Interviewer: How does a small helical binder grip a site that mixes exposed strand backbone, which needs hydrogen-bond partners, with oily side chains and proline-rich loops? That is the problem posed by this DUF1918 domain-containing protein from Nocardia.

The target sequence is: MHAKPGDWLVIEGHTVGCAVRRGLIEEVHSADGSPPYLVHWTDDGHRALTFPGPDAYVLTGSELRAQEEVAAARFSSMQHQPSHPV

The starting 82-residue minibinder is: SRRLIRRILRVNREMTKTVFPEFDVEHNSDVHDEVIYNFYRFSLILREDVLTRPISEWKRRRFFRLTREFMGLYAIYRRLRQ

Co-folded model of the target and the binder:
């Protein structure tokens, strides 16, 4: 796993009802972009030096934007039910 | 074992806080080989920072005690994963 400042750390919940967690990578302390990362989490504003596990991945800002556009399109096609993917 | 991993994470937290007291340290989900390896690699970065930062002699001594403890735990972890 490799990242740069400005990239996003995304955690996919394994449990039904768990929200996807997103954090801005503010600092990378390694020369090669490997963990840990100083992450500013969007859900609680918490900053932590984070050692990601297998449930985490890195997106660029444009990739996160594209992921959000796909999610928005999927929600519109479902029409009448608010949903969390299962 | 879970007990060994918990000790490694505690030592990681204490080593990191000695150099960067302003940071909380967290891991997400279950801890496994990649996370432990990244801590090992980060411990090498911390050693360089300890040598260059204006850190008190007491903190420097604490860091090197923690480093010895970490290296012992990591050697055990590596053997169990072989």
């Amino acid at each position: 796993m490799h990242a740069k400042p400005g990239d996003w750390l995304v955690i996919e919940g394994h449990t039904v009802g768990c929200a996807v967690r997103r954090g801005l990578i503010e600092e990378v302390h390694s020369a090669d972009g490997s963990p840990p990362y100083l992450v500013h989490w969007t859900d609680d504003g918490h900053r932590a030096l984070t050692f990601p596990g297998p449930d985490a991945y890195v997106l660029t800002g444009s990739e996160l934007r594209a992921q959000e556009e796909v999610a928005a399109a999927r929600f519109s096609s479902m029409q009448h039910q608010p949903s969390h993917p299962v | 074992s879970r007990r060994l991993i918990r000790r490694i994470l505690r030592v990681n937290r204490e080593m990191t806080k000695t150099v960067f007291p302003e940071f909380d340290v967290e891991h997400n989900s279950d801890v496994h080989d990649e996370v432990i390896y990244n801590f090992y690699r980060f411990s090498l970065i911390l050693r360089e920072d300890v040598l260059t930062r204006p850190i008190s002699e007491w903190k420097r001594r604490r860091f090197f005690r923690l480093t010895r403890e970490f290296m012992g735990l990591y050697a055990i972890y590596r053997r169990l994963r072989q």

Designer: A binder loop lies along the strand, with Asp24 and Glu26 bonding to the backbone of target Leu49, while the second helix rests near target Pro35 and Pro36. All structures and outcomes here are computed, with no experimental confirmation. Each step mutates the parent sequence, the best design so far, and only improvements carry forward.

Interviewer: Is binding worse or better with His27Val?

Designer: Neither; predicted binding is unchanged. In the binder loop, histidine only grazes target Phe51, whereas valine rests against it, without evident benefit.

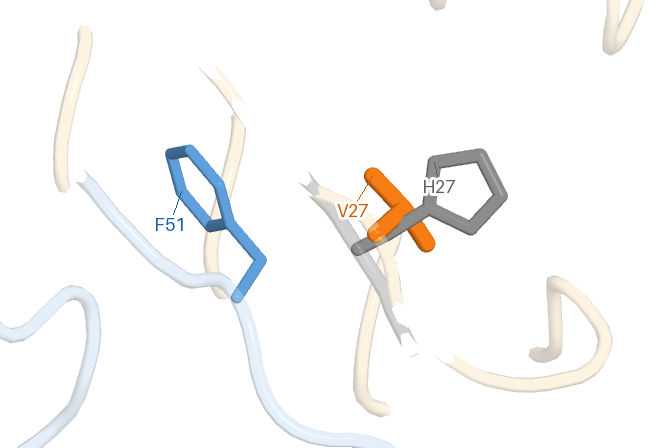
His27Val beside target Phe51, with the old side chain gray, the new one orange and target residues blue. Here and below, any dashes link polar atoms that lie close in one sampled model; only those that persist from model to model count as bonds in the text.

Interviewer: How would binding shift with Val25Arg?

Designer: It would likely weaken. The loop's valine lies against target Phe51, and arginine cannot be placed reliably. A long, charged side chain probably suits this nonpolar contact poorly.

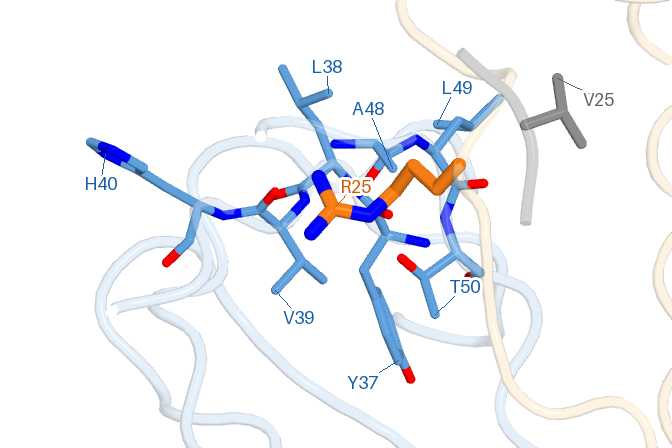
Val25Arg laid onto the parent's pose, with target residues including Leu38, Ala48, Leu49 and Thr50.

Interviewer: Does His27Tyr outperform the parent sequence?

Designer: No, it is predicted to be on par. Tyrosine meets target Phe51 more fully than histidine does, but as with valine, the extra contact brings no advantage.

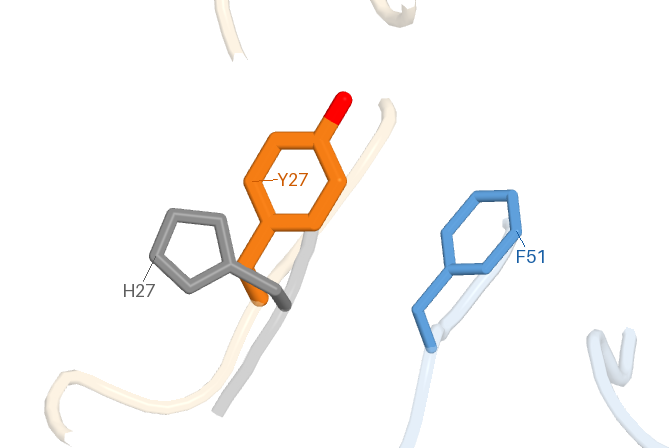
His27Tyr beside target Phe51.

Interviewer: Following Asp30Arg and His32Asn together, how does the binder compare?

Designer: It is predicted to bind far better, and both mutations enter the parent sequence. In the loop, Arg30 leans on target Pro54, which aspartate hardly reaches, and Asn32 keeps histidine's contact with that proline. Binder Asn28 also gains a backbone hydrogen bond with target Phe51. Arginine's long chain may cover the proline better, but neither mutation can be credited alone.

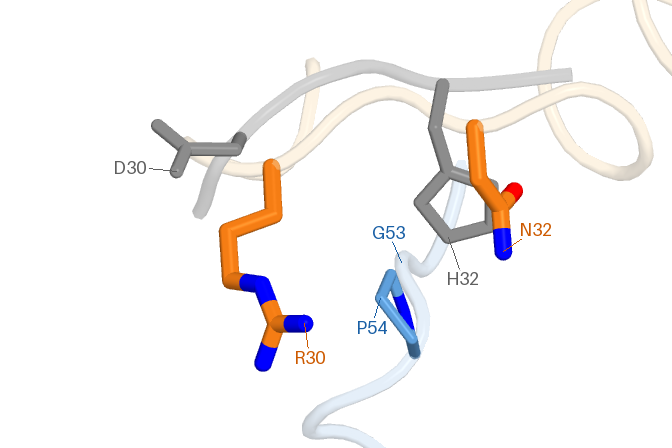
Asp30Arg and His32Asn with target Gly53 and Pro54.

Interviewer: Is binding worse or better with Ser29Thr?

Designer: Neither, according to the prediction. The loop's serine only brushes target Asp55, and threonine makes no lasting contact, so little seems to be at stake.

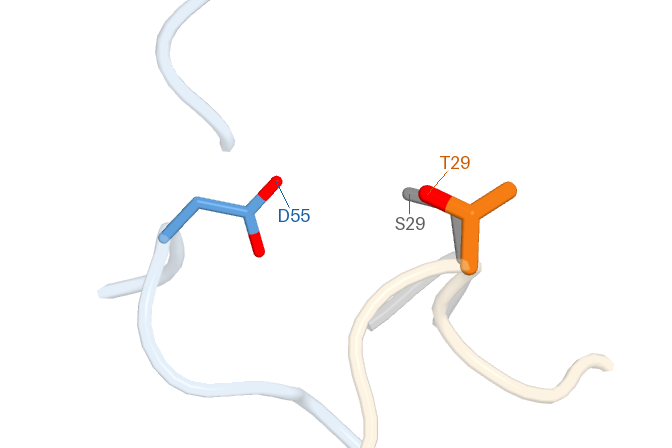
Ser29Thr beside target Asp55.

Interviewer: How would binding shift with Thr16Met and Asp24Ser?

Designer: It would probably not shift. On the first helix, methionine settles against target Leu49 and Phe51, which threonine only skims. Ser24 keeps the backbone bond to Leu49 but loses aspartate's contact with target His46. Elsewhere, binder Arg41 gains a hydrogen bond to target Ser34, while binder Glu26 and Asn28 lose theirs to His46 and Phe51, respectively. Gains and losses may cancel.

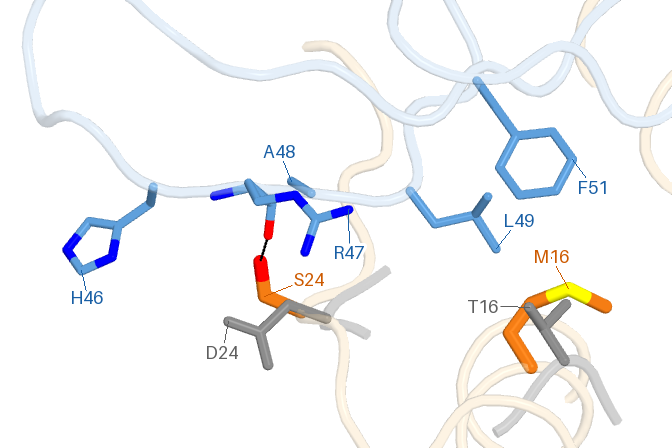
Thr16Met and Asp24Ser with target His46, Leu49 and Phe51.

Interviewer: Is it fair to say that Asp24Phe outperforms the parent sequence?

Designer: No, expected performance is level. The contact with target His46 goes, and the loop trades backbone bonds to target Phe51 for hydrogen bonds to target Gly53 and Asp55. Position 24 still bonds to target Leu49 through its backbone, which may explain why it accepts such different side chains.

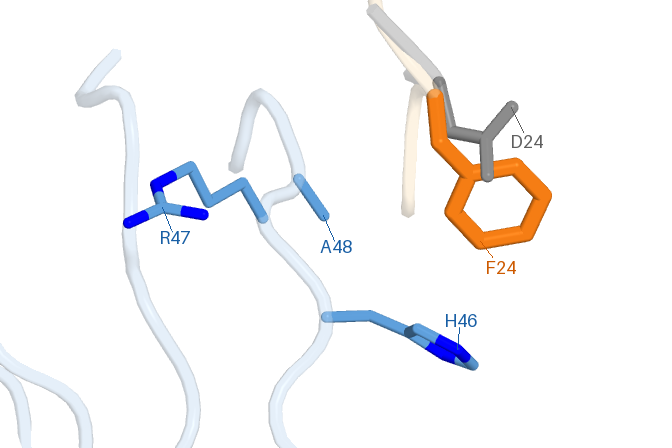
Asp24Phe with target His46, Arg47 and Ala48.

Interviewer: After Phe23Gln and Val35Ser, how does the binder compare?

Designer: Modelled binding is comparable. In the loop, phenylalanine touches target Leu38 and Leu49, while glutamine keeps only Leu49. Position 35, on the second helix, stays at the fringe of target Pro52 and Gly53 either way.

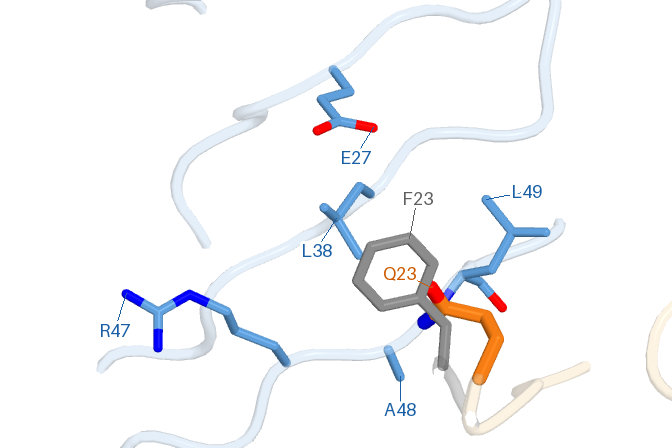
Phe23Gln with target residues including Leu38 and Leu49.

Interviewer: Is binding worse or better with Glu34Ile?

Designer: Worse, in the prediction. This glutamate on the second helix hydrogen-bonds to the backbone of target Met1. Isoleucine's side chain cannot do that and finds no stable contact, which plausibly explains the decline.

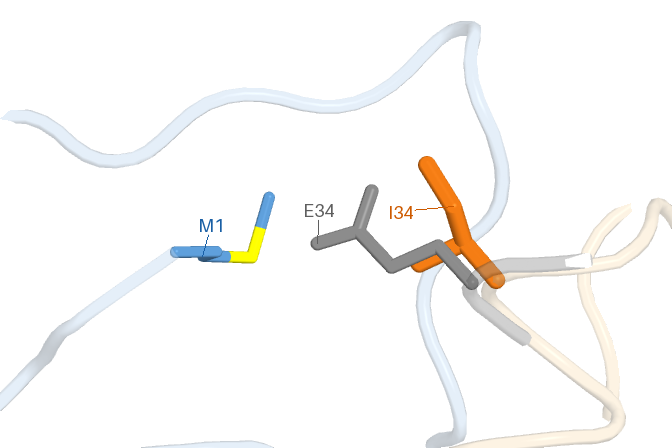
Glu34Ile beside target Met1.

Interviewer: How would binding shift if the current parent sequence took on His27Val?

Designer: It would probably stay the same. This time histidine sits against target Phe51 and valine only grazes it. Binder Asn28 also loses its backbone bond to Phe51, at no apparent cost.

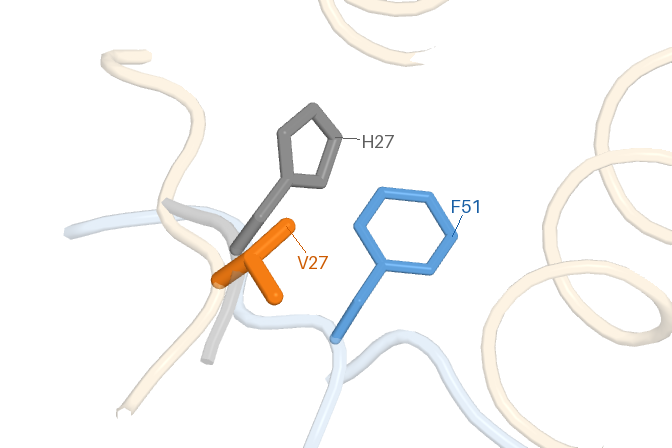
His27Val with target Phe51.

Interviewer: Does Phe42Leu outperform the parent sequence?

Designer: No, it is predicted to fall far short. From the second helix, phenylalanine presses against target Pro36 and Phe51, whereas leucine has no dependable placement. Leucine is also hydrophobic, so the ring's size and flat face probably matter.

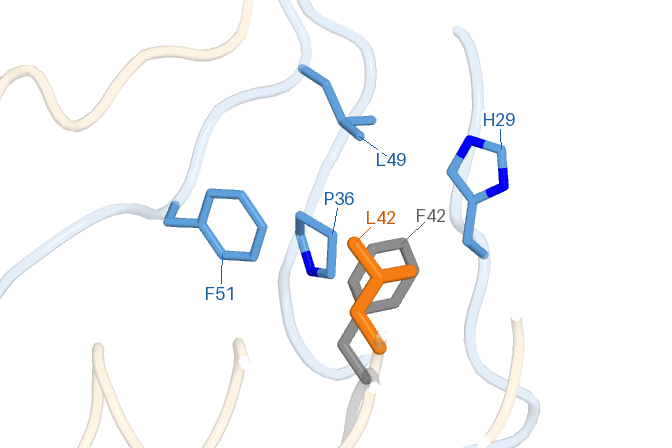
Phe42Leu with target His29, Pro36, Leu49 and Phe51.

Interviewer: Following Asn32Trp, how does the binder compare?

Designer: It is expected to bind far worse. Asparagine rests on target Pro54, while tryptophan's position is uncertain. Histidine also fits against that proline, so the bulkier indole may exceed the room available.

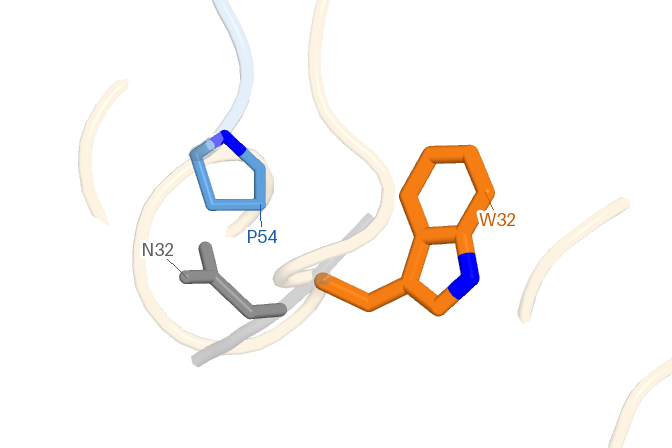
Asn32Trp laid onto the parent's pose, beside target Pro54.

Interviewer: Is binding worse or better with Phe23His?

Designer: Better, as computed, and His23 joins the parent sequence. Both rings lie against target Leu38 and Leu49, so the contacts do not explain the preference for the smaller, more polar one.

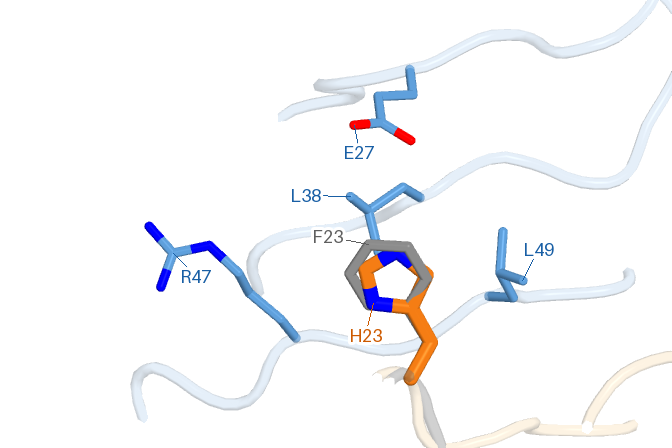
Phe23His with target Glu27, Leu38, Arg47 and Leu49.

Interviewer: How would binding shift with Asn28Pro?

Designer: It is predicted to strengthen greatly, and Pro28 is carried forward. Asparagine touches target Gly53 and hydrogen-bonds to target Asp55 and the Phe51 backbone. Proline gives up those bonds and nestles against Phe51, Pro52 and Gly53. Its ring may both match that surface and stiffen the binder loop in a suitable shape.

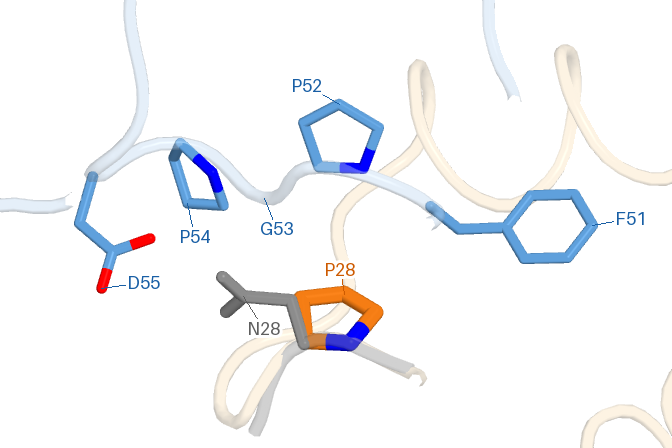
Asn28Pro with target Phe51 through Asp55.

Interviewer: Is it fair to say that Pro28Leu outperforms the parent sequence?

Designer: No, its predicted binding is much weaker. Leucine keeps target Phe51 and Pro52 and reaches Ile11 and Thr50, but leaves Gly53, and binder Glu26 loses its own contact with Thr50. With asparagine also trailing proline, the compact, constrained ring seems to count for more than hydrophobicity alone.

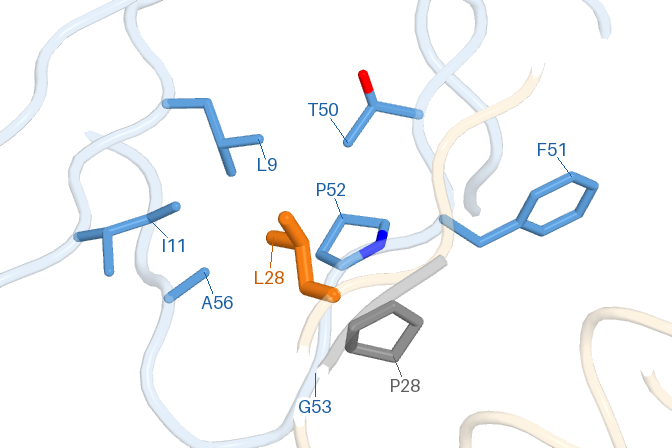
Pro28Leu with target Ile11, Thr50, Phe51, Pro52 and Gly53.

Interviewer: After Asn38Met, how does the binder compare?

Designer: It is expected to bind comparably. On the second helix, methionine retains asparagine's contact with target Pro35 and extends to Phe51 and Pro52. The contacts do not reveal why that added coverage earns nothing.

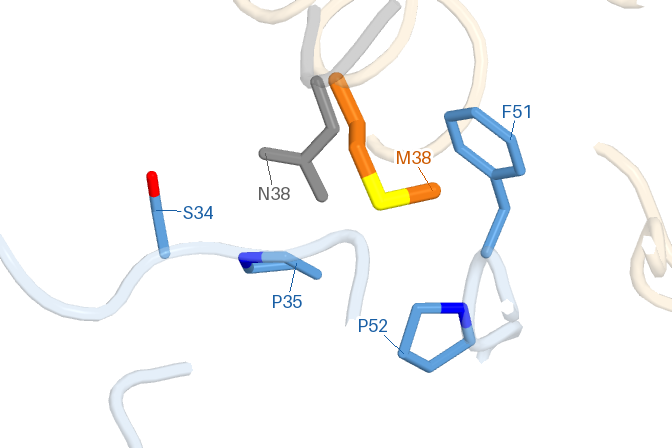
Asn38Met with target Ser34, Pro35, Phe51 and Pro52.

Interviewer: Is binding worse or better with Thr16Ile and His27Gly?

Designer: Far worse, by prediction. Ile16 meets target Leu49 and Phe51 more fully than threonine, but Gly27 nearly loses histidine's contact with Phe51. Binder Asn12, Phe20 and Pro28 also come away from target Phe51, His29 and Pro52, respectively. Glycine may loosen the loop, although the mutations' effects cannot be separated.

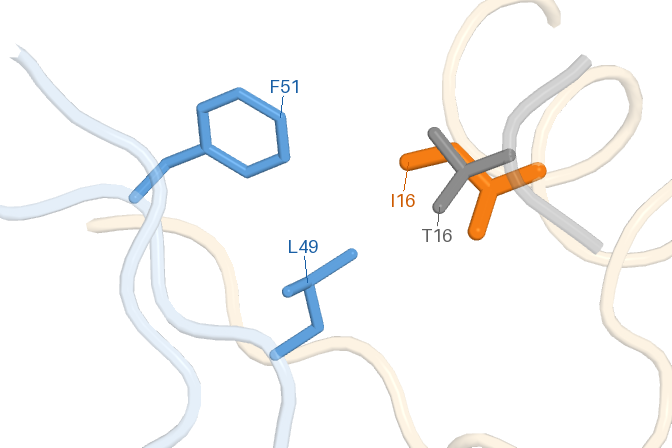
Thr16Ile with target Leu49 and Phe51.

Interviewer: How would binding shift with His27Ile?

Designer: It would likely weaken. Isoleucine only skims target Phe51, where histidine sits snugly, and binder Asn12 loses its contact with that ring. Valine skims it too without penalty, so the disturbance at Asn12 may be the difference.

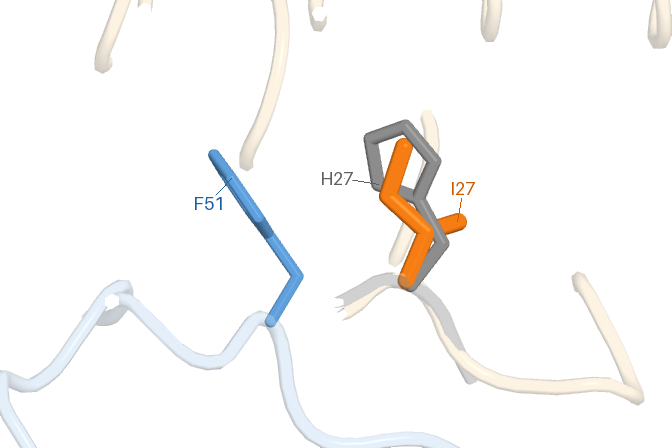
His27Ile beside target Phe51.

Interviewer: Which design ranks best overall?

Designer: The one carrying Phe23His, Asn28Pro, Asp30Arg and His32Asn. It is predicted to bind far better than the start, with a confidently modelled interface.

Its sequence is: SRRLIRRILRVNREMTKTVFPEHDVEHPSRVNDEVIYNFYRFSLILREDVLTRPISEWKRRRFFRLTREFMGLYAIYRRLRQ

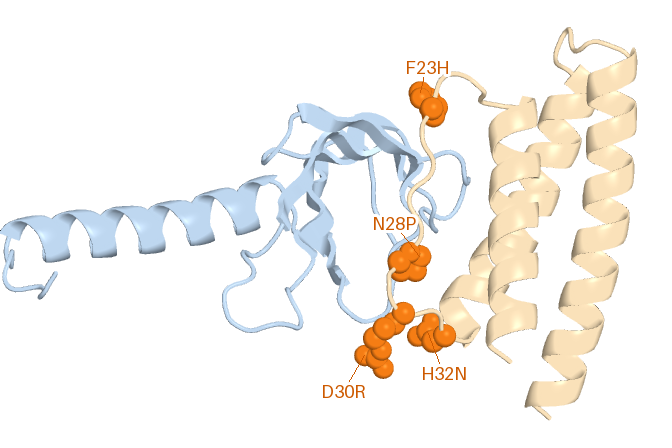
The final complex, with the target pale blue, the binder pale orange and side chains that differ from the start as orange spheres.

Interviewer: What does this target want from a binder?

Designer: The predictions favor a loop that pairs with the backbone of target Leu49 and Phe51 through binder positions 24 and 26, with Glu26 also forming a salt bridge to target Arg21. Around target Phe51, they favor a nonpolar Val25, a rigid Pro28 and an aromatic Phe42. They also prefer His23 against target Leu38 and Leu49, Arg30 together with Asn32 at target Pro54, and Glu34 reaching the backbone of target Met1.

Binder positions 24, 29 and 38 tolerate the substitutions tried, and position 27 accepts histidine, valine or, in the starting design, tyrosine. The predictions argue against arginine at 25, isoleucine at 27 or 34, leucine at 28 or 42, tryptophan at 32, and Ile16 combined with Gly27. Overall, they favor side chains of a fitting shape over simply adding hydrophobic contact.